Target, the phosphate transport system regulatory protein PhoU from *Sphingomonas*: MTDDPLLLRLGQELDYARRMLDAMGDDLCSDPAVVMRHETALQTVDIAGQMLGHIATVIRSSRREEAVELIGMGDLKARLTRRSLG

Starting binder, an antibody Fv (VH, then VL): VH: QVQLQESGPGLVAPSQSLSITCTVSGFLLSTSTINWVRQPPGKGLEWLGMIDYEGDESYNSALKSRLSISKDNSKSQVFLKMNSLHTDDTARYYCARFRHNSLNYWGQGTTVTVSS VL: DIVLTQSPASLSASVGETVTITCRASGNILDAIAWYQQKQGKSPQLLVYYATLLEDGVPSRFSGSGSGTQYSLKINSLQPDDFGSYYCQHYYDKSATFGGGTKLEIK

Structure prediction before any mutation:
Amino acid sequence: MTDDPLLLRLGQELDYARRMLDAMGDDLCSDPAVVMRHETALQTVDIAGQMLGHIATVIRSSRREEAVELIGMGDLKARLTRRSLG
Amino acid sequence: QVQLQESGPGLVAPSQSLSITCTVSGFLLSTSTINWVRQPPGKGLEWLGMIDYEGDESYNSALKSRLSISKDNSKSQVFLKMNSLHTDDTARYYCARFRHNSLNYWGQGTTVTVSS
Amino acid sequence: DIVLTQSPASLSASVGETVTITCRASGNILDAIAWYQQKQGKSPQLLVYYATLLEDGVPSRFSGSGSGTQYSLKINSLQPDDFGSYYCQHYYDKSATFGGGTKLEIK
Repeated sequence: MTDDPLLLRLGQELDYARRMLDAMGDDLCSDPAVVMRHETALQTVDIAGQMLGHIATVIRSSRREEAVELIGMGDLKARLTRRSLG
Repeated sequence: QVQLQESGPGLVAPSQSLSITCTVSGFLLSTSTINWVRQPPGKGLEWLGMIDYEGDESYNSALKSRLSISKDNSKSQVFLKMNSLHTDDTARYYCARFRHNSLNYWGQGTTVTVSS
Repeated sequence: DIVLTQSPASLSASVGETVTITCRASGNILDAIAWYQQKQGKSPQLLVYYATLLEDGVPSRFSGSGSGTQYSLKINSLQPDDFGSYYCQHYYDKSATFGGGTKLEIK
């Protein structure tokens, strides 16, 4: 992990936000009627939470560019490695 | 509540195929990555493979020729198939949800015995 | 391919003792390591992810540490409920590997 205290705290806040979204998603997905009516919104919440967690991990890393290569979310990994915009 | 449940055949003969279904609830399969892990009796955990939320598959290189993983998002189900079974494939088979470079929810597992 | 070498394979300890389990990677894994506890007859449970972060609900007497190729799980003040097996795990892109496990038995 990095030894920069601000980057560590930023990573912690991102992970806290991720935990809030995970908890909300878990609660709402326990109701089949909510899932049926709001599936796309729940998908967005779930993906956003996962993105926050991976970003938090990269921010806390001492070797951030290499840490990006460990990300399993293909779209996020591609955006963070930015070899092309087109 | 996040839940994963494995369902399999219990007993299978050698040379046959194994099919296990992982049914998930309390989260969206369409945004999730699911891993398969097995544990032979009295032994450690062995990673088998995964299917990610985009439908990409990856497998343990030693077992890749015998494995396939697929899913049906509309049924909230992930499927593991293993061909050409032998007695060393006797194990408890788990599905688990992947988050943040870890497996944060596991099913209870299903035991598969390969015996003639 | 990364290989995880976990040690010891088995360990006997008394309630109240502190134990450390080690996981060595064949290459730099950049803190991408998780630790699991498996009690007899049950599914594995996540304890620690990204080398040092505790999963929600895990007692603070569990801690993870390390960097590069050397990582450890420490259990302070062992409780009766802590006996079972422990596994380290590395996730690499779309692939994962487990350590061989450590069986922690009551002395």

PhoU takes part in the control of bacterial phosphate uptake. Binder residues carry the prefix H: or L: for heavy or light chain; residues without a prefix belong to PhoU. Antibody numbering is sequential along each chain. All structures and all statements about better or worse binding in this note came from computation, not from experiment.

The site lay mostly on helices and mixed three kinds of surface. Acidic residues included D46, E66 and D75; basic ones included R18, R19, R63 and K77; L42, I47, L70 and the terminal M1 offered apolar contact. In the starting model, H:L28 and H:T31 lay over C29, Q43 and D46, H:R99 formed a salt bridge with D46, and the light chain covered M1, the arginines and the L70 region. Each trial below was compared with the current lead, which at first was the starting binder.

## Trial 1: H:N101F

H:N101, in CDR-H3, had only marginal contact with H54 and L70. The substitution replaced a small polar side chain with a large aromatic one. As long as H:N101F was included, the binder was predicted to outbind the current lead, and it became the new lead. H:F101 packed against H54, T57 and L70, while L:T52 lost its contact with M1. The likely reason is the added apolar surface beside L70.

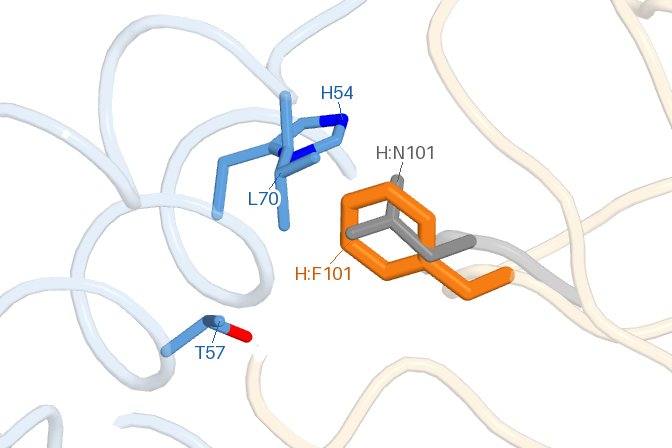
H:N101F beside H54, T57 and L70 of PhoU, with the old side chain gray, the new one orange and target residues blue. Throughout, dashed lines are the polar contacts of just the one model drawn; the description keeps to bonds found in a majority of the models.

## Trial 2: H:S30Y, H:Y53W and H:R99T

H:S30 (CDR-H1) hydrogen-bonded to Q43, H:Y53 (CDR-H2) packed on I47 and M73, and H:R99 (CDR-H3) paired with D46 and packed on Q50. The computed call for the three substitutions was binding far down, and the lead was kept. H:Y30 held no steady contact, H:W53 moved to G74, and H:T99 only grazed Q50 and H54. H:R97 took over the salt bridge with D46, so loss of that charge pair alone does not explain the drop; the broader loss of heavy-chain contacts may.

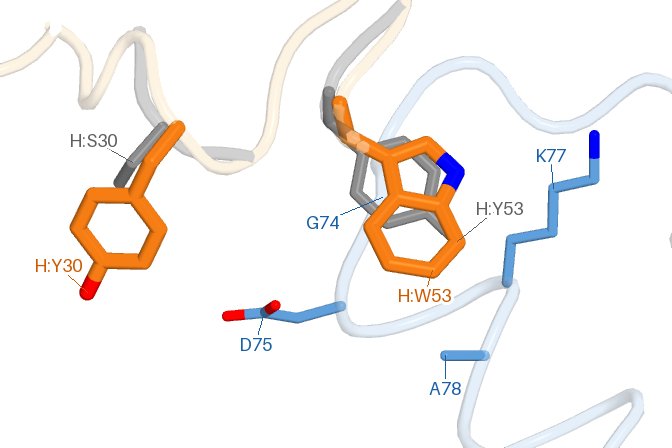
H:Y53W and H:S30Y near G74, D75, K77 and A78, with the old binder laid onto the new pose.

## Trial 3: L:D31F and L:Y50Q

L:D31 (CDR-L1) hydrogen-bonded to the backbone of M1, and L:Y50 (CDR-L2) packed on T57. The modelled complex with both substitutions bound less tightly than the current lead, which stayed in place. L:F31 packed on M1, and L:Q50 kept T57 while adding a hydrogen bond to it. L:Y49 and L:T52 also gained hydrogen bonds, to D15 and R60. These contacts do not explain the decline.

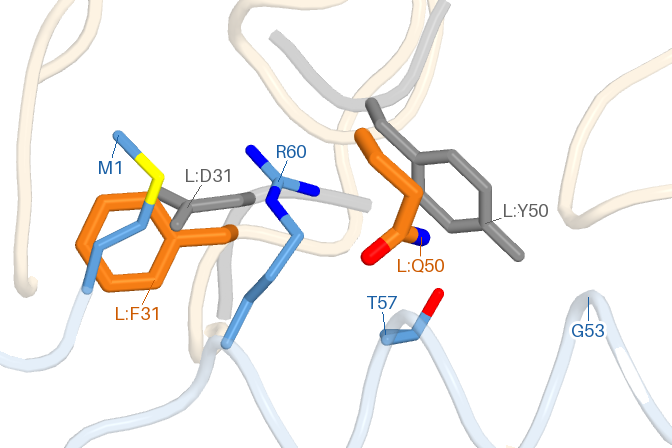
L:Y50Q and L:D31F with M1, G53, T57 and R60.

## Trial 4: H:L28F, L:D31V and L:Y49N

H:L28 (CDR-H1) packed on C29, L42 and Q43. L:D31 hydrogen-bonded to the M1 backbone, and L:Y49, a framework residue, to R18. For this trio, predicted binding deteriorated versus the current lead, so none was carried forward. H:F28 kept its contacts and added V35 and E39, but L:V31 only brushed M1 and L:N49 had no steady partner. The lost light-chain polar contacts may have outweighed the heavy-chain gain, though the three effects were not separated.

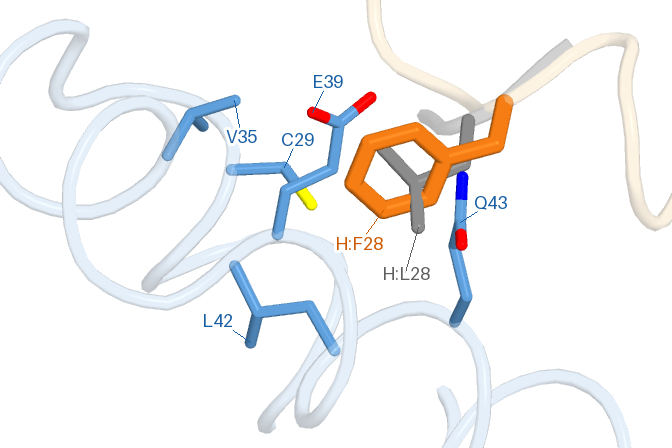
H:L28F with C29, V35, E39, L42 and Q43.

## Trial 5: H:H100F and H:F101Y

Both positions sat in CDR-H3. H:H100 hydrogen-bonded to R18 and packed on it; H:F101 packed on H54, T57 and L70. With both substitutions in place, predicted binding to the target was weaker than for the current lead, which was retained. H:F100 left R18 for G53 and T57, while H:Y101 kept its neighbors and added a hydrogen bond to H54. Losing a polar partner for R18 is a plausible cause, since phenylalanine's side chain cannot hydrogen-bond conventionally.

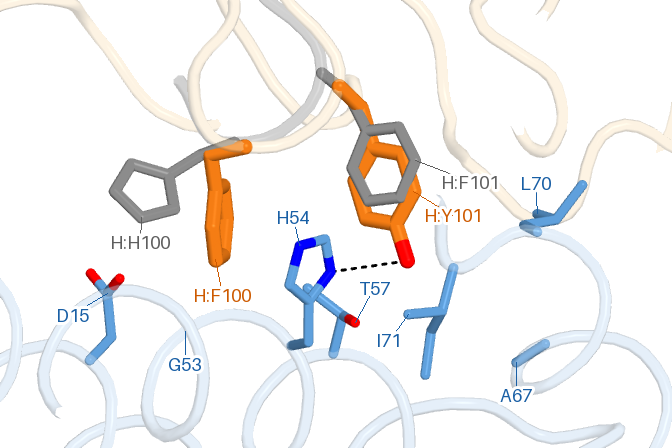
H:H100F and H:F101Y with D15, G53, H54, T57, A67, L70 and I71.

## Trial 6: H:L28W and H:H100Q

H:L28 still packed on C29, L42 and Q43, and H:H100 still contacted R18 through packing and a hydrogen bond. Against the target, the pair made for a better binder by prediction, and both substitutions entered the lead. H:W28 kept the old contacts, packed on E39 and hydrogen-bonded to it. H:Q100 packed on R18 and G53 without the earlier hydrogen bond. Tryptophan's larger surface and polar ring nitrogen suit this mixed patch, but the pair did not show which change mattered.

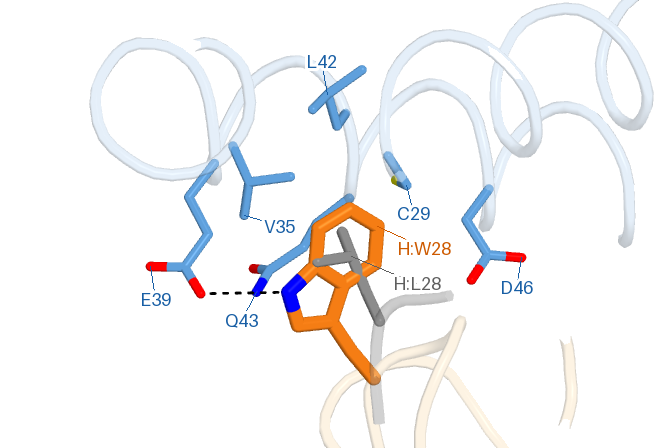
H:L28W with C29, V35, E39, L42, Q43 and D46.

## Trial 7: H:Y53W, L:D93G and L:K94N

H:Y53 packed on I47 and M73. In CDR-L3, L:D93 paired with K77 and shared a backbone hydrogen bond with L70, while L:K94 sat at the margin of G72. As long as these three were included, the binder was predicted to underperform the current lead, so they were dropped. H:W53 kept both contacts, L:G93 kept only the backbone bond, and L:N94 touched nothing steadily. Loss of the negative charge facing K77 is the likeliest contributor.

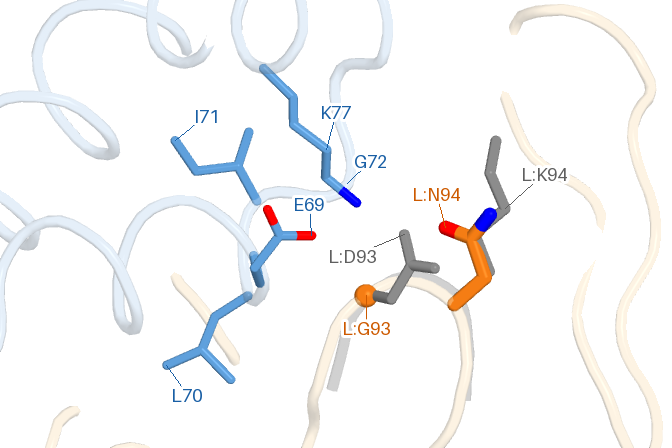
L:D93G and L:K94N with E69, L70, I71, G72 and K77.

## Trial 8: H:T31R, H:Y53T and L:Y92M

H:T31 (CDR-H1) packed on Q43, D46 and I47, hydrogen-bonded to D46, and used its backbone to bond Q50. H:Y53 packed on I47 and M73, and L:Y92 (CDR-L3) on L70. The predicted call for this trio was binding far down, and the lead did not change. H:R31 kept the Q50 bond but lost D46, H:T53 had no steady contact, and L:M92 only skirted L70. H:R99 shifted from D46 to D22. The smaller H:T53 probably left I47 and M73 less covered, but the blame cannot be divided.

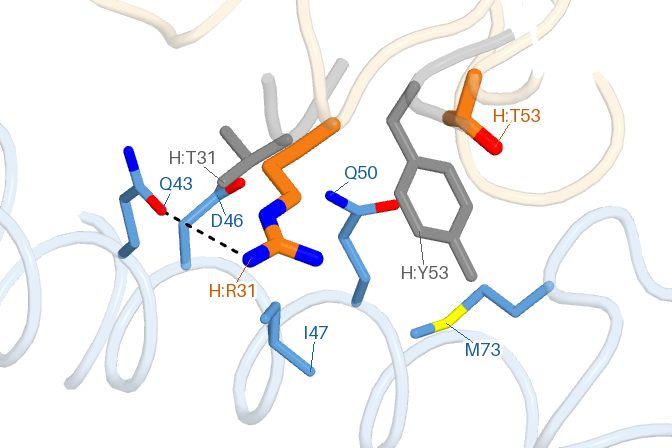
H:T31R and H:Y53T with Q43, D46, I47, Q50 and M73.

## Trial 9: H:Y53R

This single substitution put a positive charge where H:Y53 had packed on I47 and M73. The modelled complex bound about as tightly as the current lead, which was left unchanged. H:R53 kept I47 and formed a salt bridge with D75, but M73 was lost, along with the H:S30 bond to Q43 and H:T31 packing on D46. The new charge pair may simply have offset those losses.

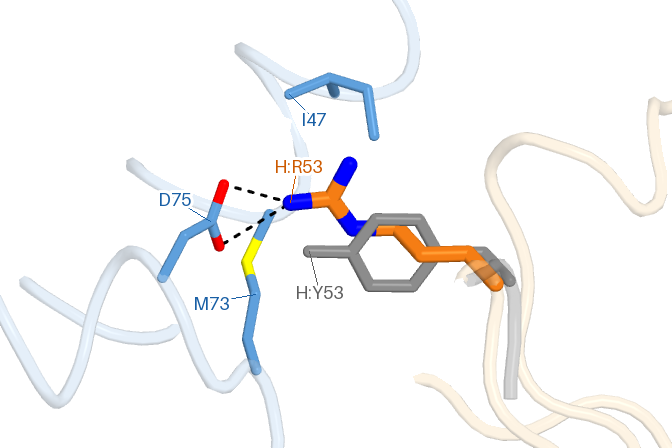
H:Y53R with I47, M73 and D75.

## Trial 10: H:Q100T, L:L30G and L:Y50L

H:Q100 packed on R18 and G53, L:L30 (CDR-L1) on R63, E66 and L70, and L:Y50 on M1 and T57. For the three together, computed binding deteriorated sharply versus the current lead, and all were set aside. The model could not place the new side chains reliably, so their contacts could not be read. All three replacements were smaller, and lost surface is a reasonable but unproven explanation.

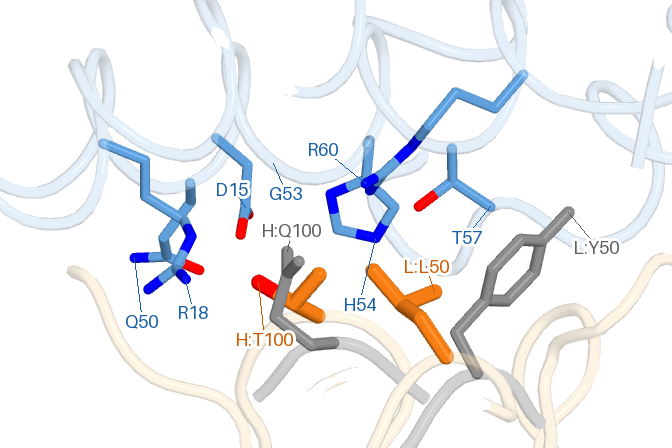
H:Q100T and L:Y50L with D15, R18, Q50, G53, H54, T57 and R60.

## Trial 11: H:W28H, H:Q100Y and L:D93W

H:W28 packed on C29, E39, L42 and Q43 and hydrogen-bonded to E39. H:Q100 packed on R18 and G53, and L:D93 held K77 and the L70 backbone. With the trio in place, predicted binding was much weaker than for the current lead, which stood. H:H28 kept only L42 and Q43, H:Y100 added Q50 and a hydrogen bond to D22, and L:W93 packed on I71 and K77. An uncharged tryptophan could not replace the salt bridge to K77, one probable cost among several.

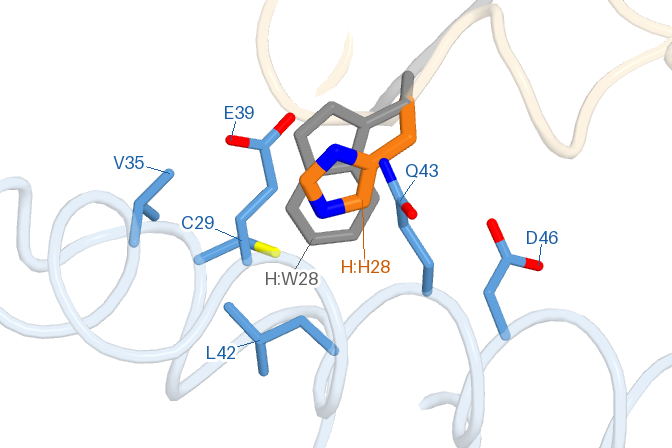
H:W28H with C29, V35, E39, L42, Q43 and D46.

## Trial 12: H:E54K, H:R99H and L:L30T

H:E54 (CDR-H2) sat near D75, a like charge. H:R99 paired with D46 and packed on Q50, and L:L30 covered R63, E66 and L70. Against the target, this trio made for a far worse binder by prediction, and it was rejected. H:K54 did gain a salt bridge with D75, and L:T30 a hydrogen bond to E66, but H:H99 lost D46 and L:T30 lost L70. Those two losses probably outweighed the repaired charge clash.

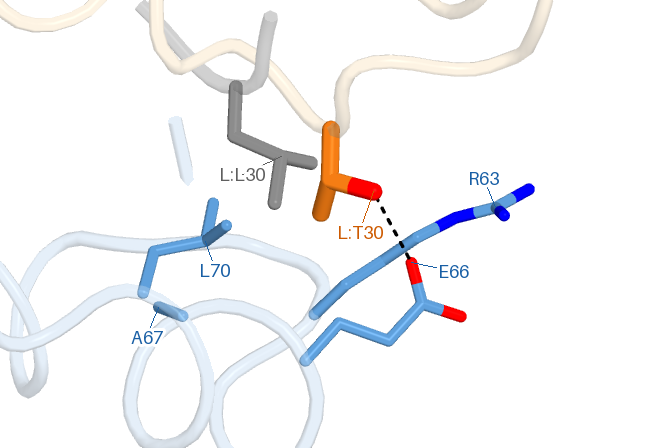
L:L30T with R63, E66, A67 and L70.

## Trial 13: H:W28H

Here the H:W28 substitution from Trial 11 was tested alone, against the same contacts with C29, E39, L42 and Q43. As long as H:W28H was included, the binder was predicted to underperform the current lead, so H:W28 remained. H:H28 packed only on E39 and Q43, although L:Y49 gained a hydrogen bond to D15. The smaller ring probably gave up useful apolar contact with C29 and L42.

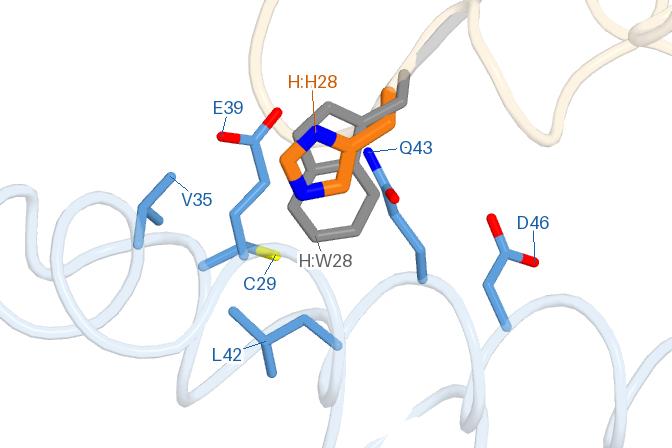
H:W28H with C29, V35, E39, L42, Q43 and D46.

## Trial 14: L:D31N, L:A32Y and L:Y49I

L:D31 hydrogen-bonded to the M1 backbone, L:A32 (CDR-L1) lay at the edge of L70, and L:Y49 hydrogen-bonded to R18. The computed call for the trio was binding up, and all three joined the lead. L:N31 only skimmed M1 and L:I49 had no steady contact, but L:Y32 packed on T57, A67 and L70 and hydrogen-bonded to T57. That new aromatic contact is the most likely source of the gain, though it was never tested alone.

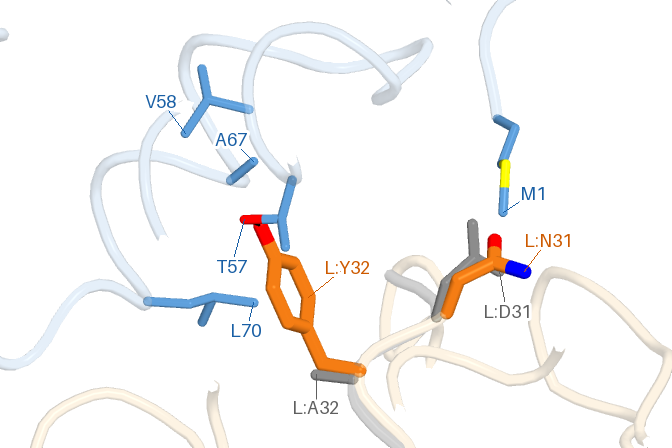
L:A32Y and L:D31N with M1, T57, V58, A67 and L70.

## Trial 15: H:Y53R, H:F101N and L:I49Y

H:Y53 packed on I47 and M73, H:F101 on H54, T57, L70 and I71, and L:I49 on nothing steady. The modelled complex with all three bound more tightly than the current lead, and they were adopted. H:R53 again paired with D75, H:N101 hydrogen-bonded to the backbone of L70 and G72, and L:Y49 regained R18. Since H:Y53R had been neutral alone, the restored polar contacts are the likelier source, without a way to rank them.

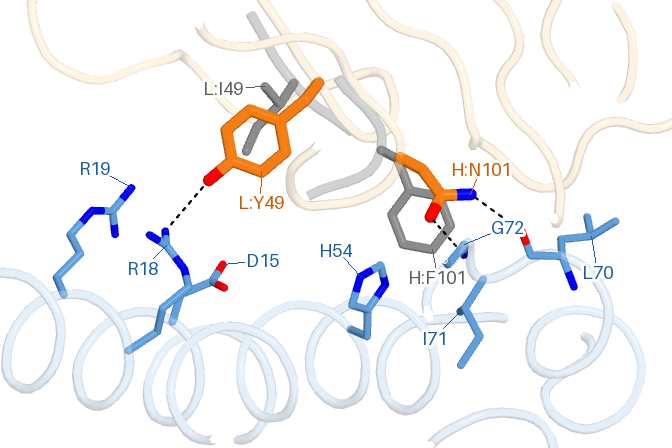
H:F101N and L:I49Y with D15, R18, R19, H54, L70, I71 and G72.

## Final design

The lead after Trial 15 was the best design overall, with predicted binding far better than that of the starting binder. It kept H:W28, H:R53, H:Q100, L:N31 and L:Y32; positions H:101 and L:49 had returned to their original residues.

Final binder (VH, then VL): VH: QVQLQESGPGLVAPSQSLSITCTVSGFWLSTSTINWVRQPPGKGLEWLGMIDREGDESYNSALKSRLSISKDNSKSQVFLKMNSLHTDDTARYYCARFRQNSLNYWGQGTTVTVSS VL: DIVLTQSPASLSASVGETVTITCRASGNILNYIAWYQQKQGKSPQLLVYYATLLEDGVPSRFSGSGSGTQYSLKINSLQPDDFGSYYCQHYYDKSATFGGGTKLEIK

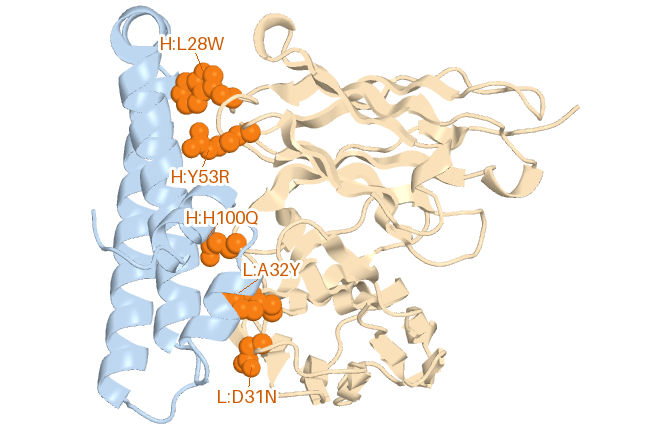
The whole final complex, with PhoU pale blue, the binder pale orange and side chains that differ from the start as orange spheres.

## What this target wants from a binder

The predictions favored a large aromatic at H:28 over C29, L42 and Q43, with a polar group for E39. Tryptophan beat histidine in a direct test; its advantage over leucine was seen only alongside H:H100Q. They also favored an arginine at H:99 facing D46, as both replacements fell in groups that did far worse. H:T31 was best left alone, with the same caution.

At H:53, arginine could reach D75 but brought no gain by itself. H:100 did best as glutamine near R18 and G53; phenylalanine, threonine and tyrosine all came in losing groups. H:101 depended on its surroundings: phenylalanine helped early, yet asparagine returned in a winning group once L:Y32 covered T57 and L70.

On the light chain, the predictions favored tyrosine at L:32 and L:50, leucine at L:30 near L70, and aspartate at L:93 for K77. L:Y49 offered R18 a hydrogen bond, but its loss was tolerated in one improved group. The main things to avoid were shrinking the apolar contacts around L70 and removing charges that face D46 or K77.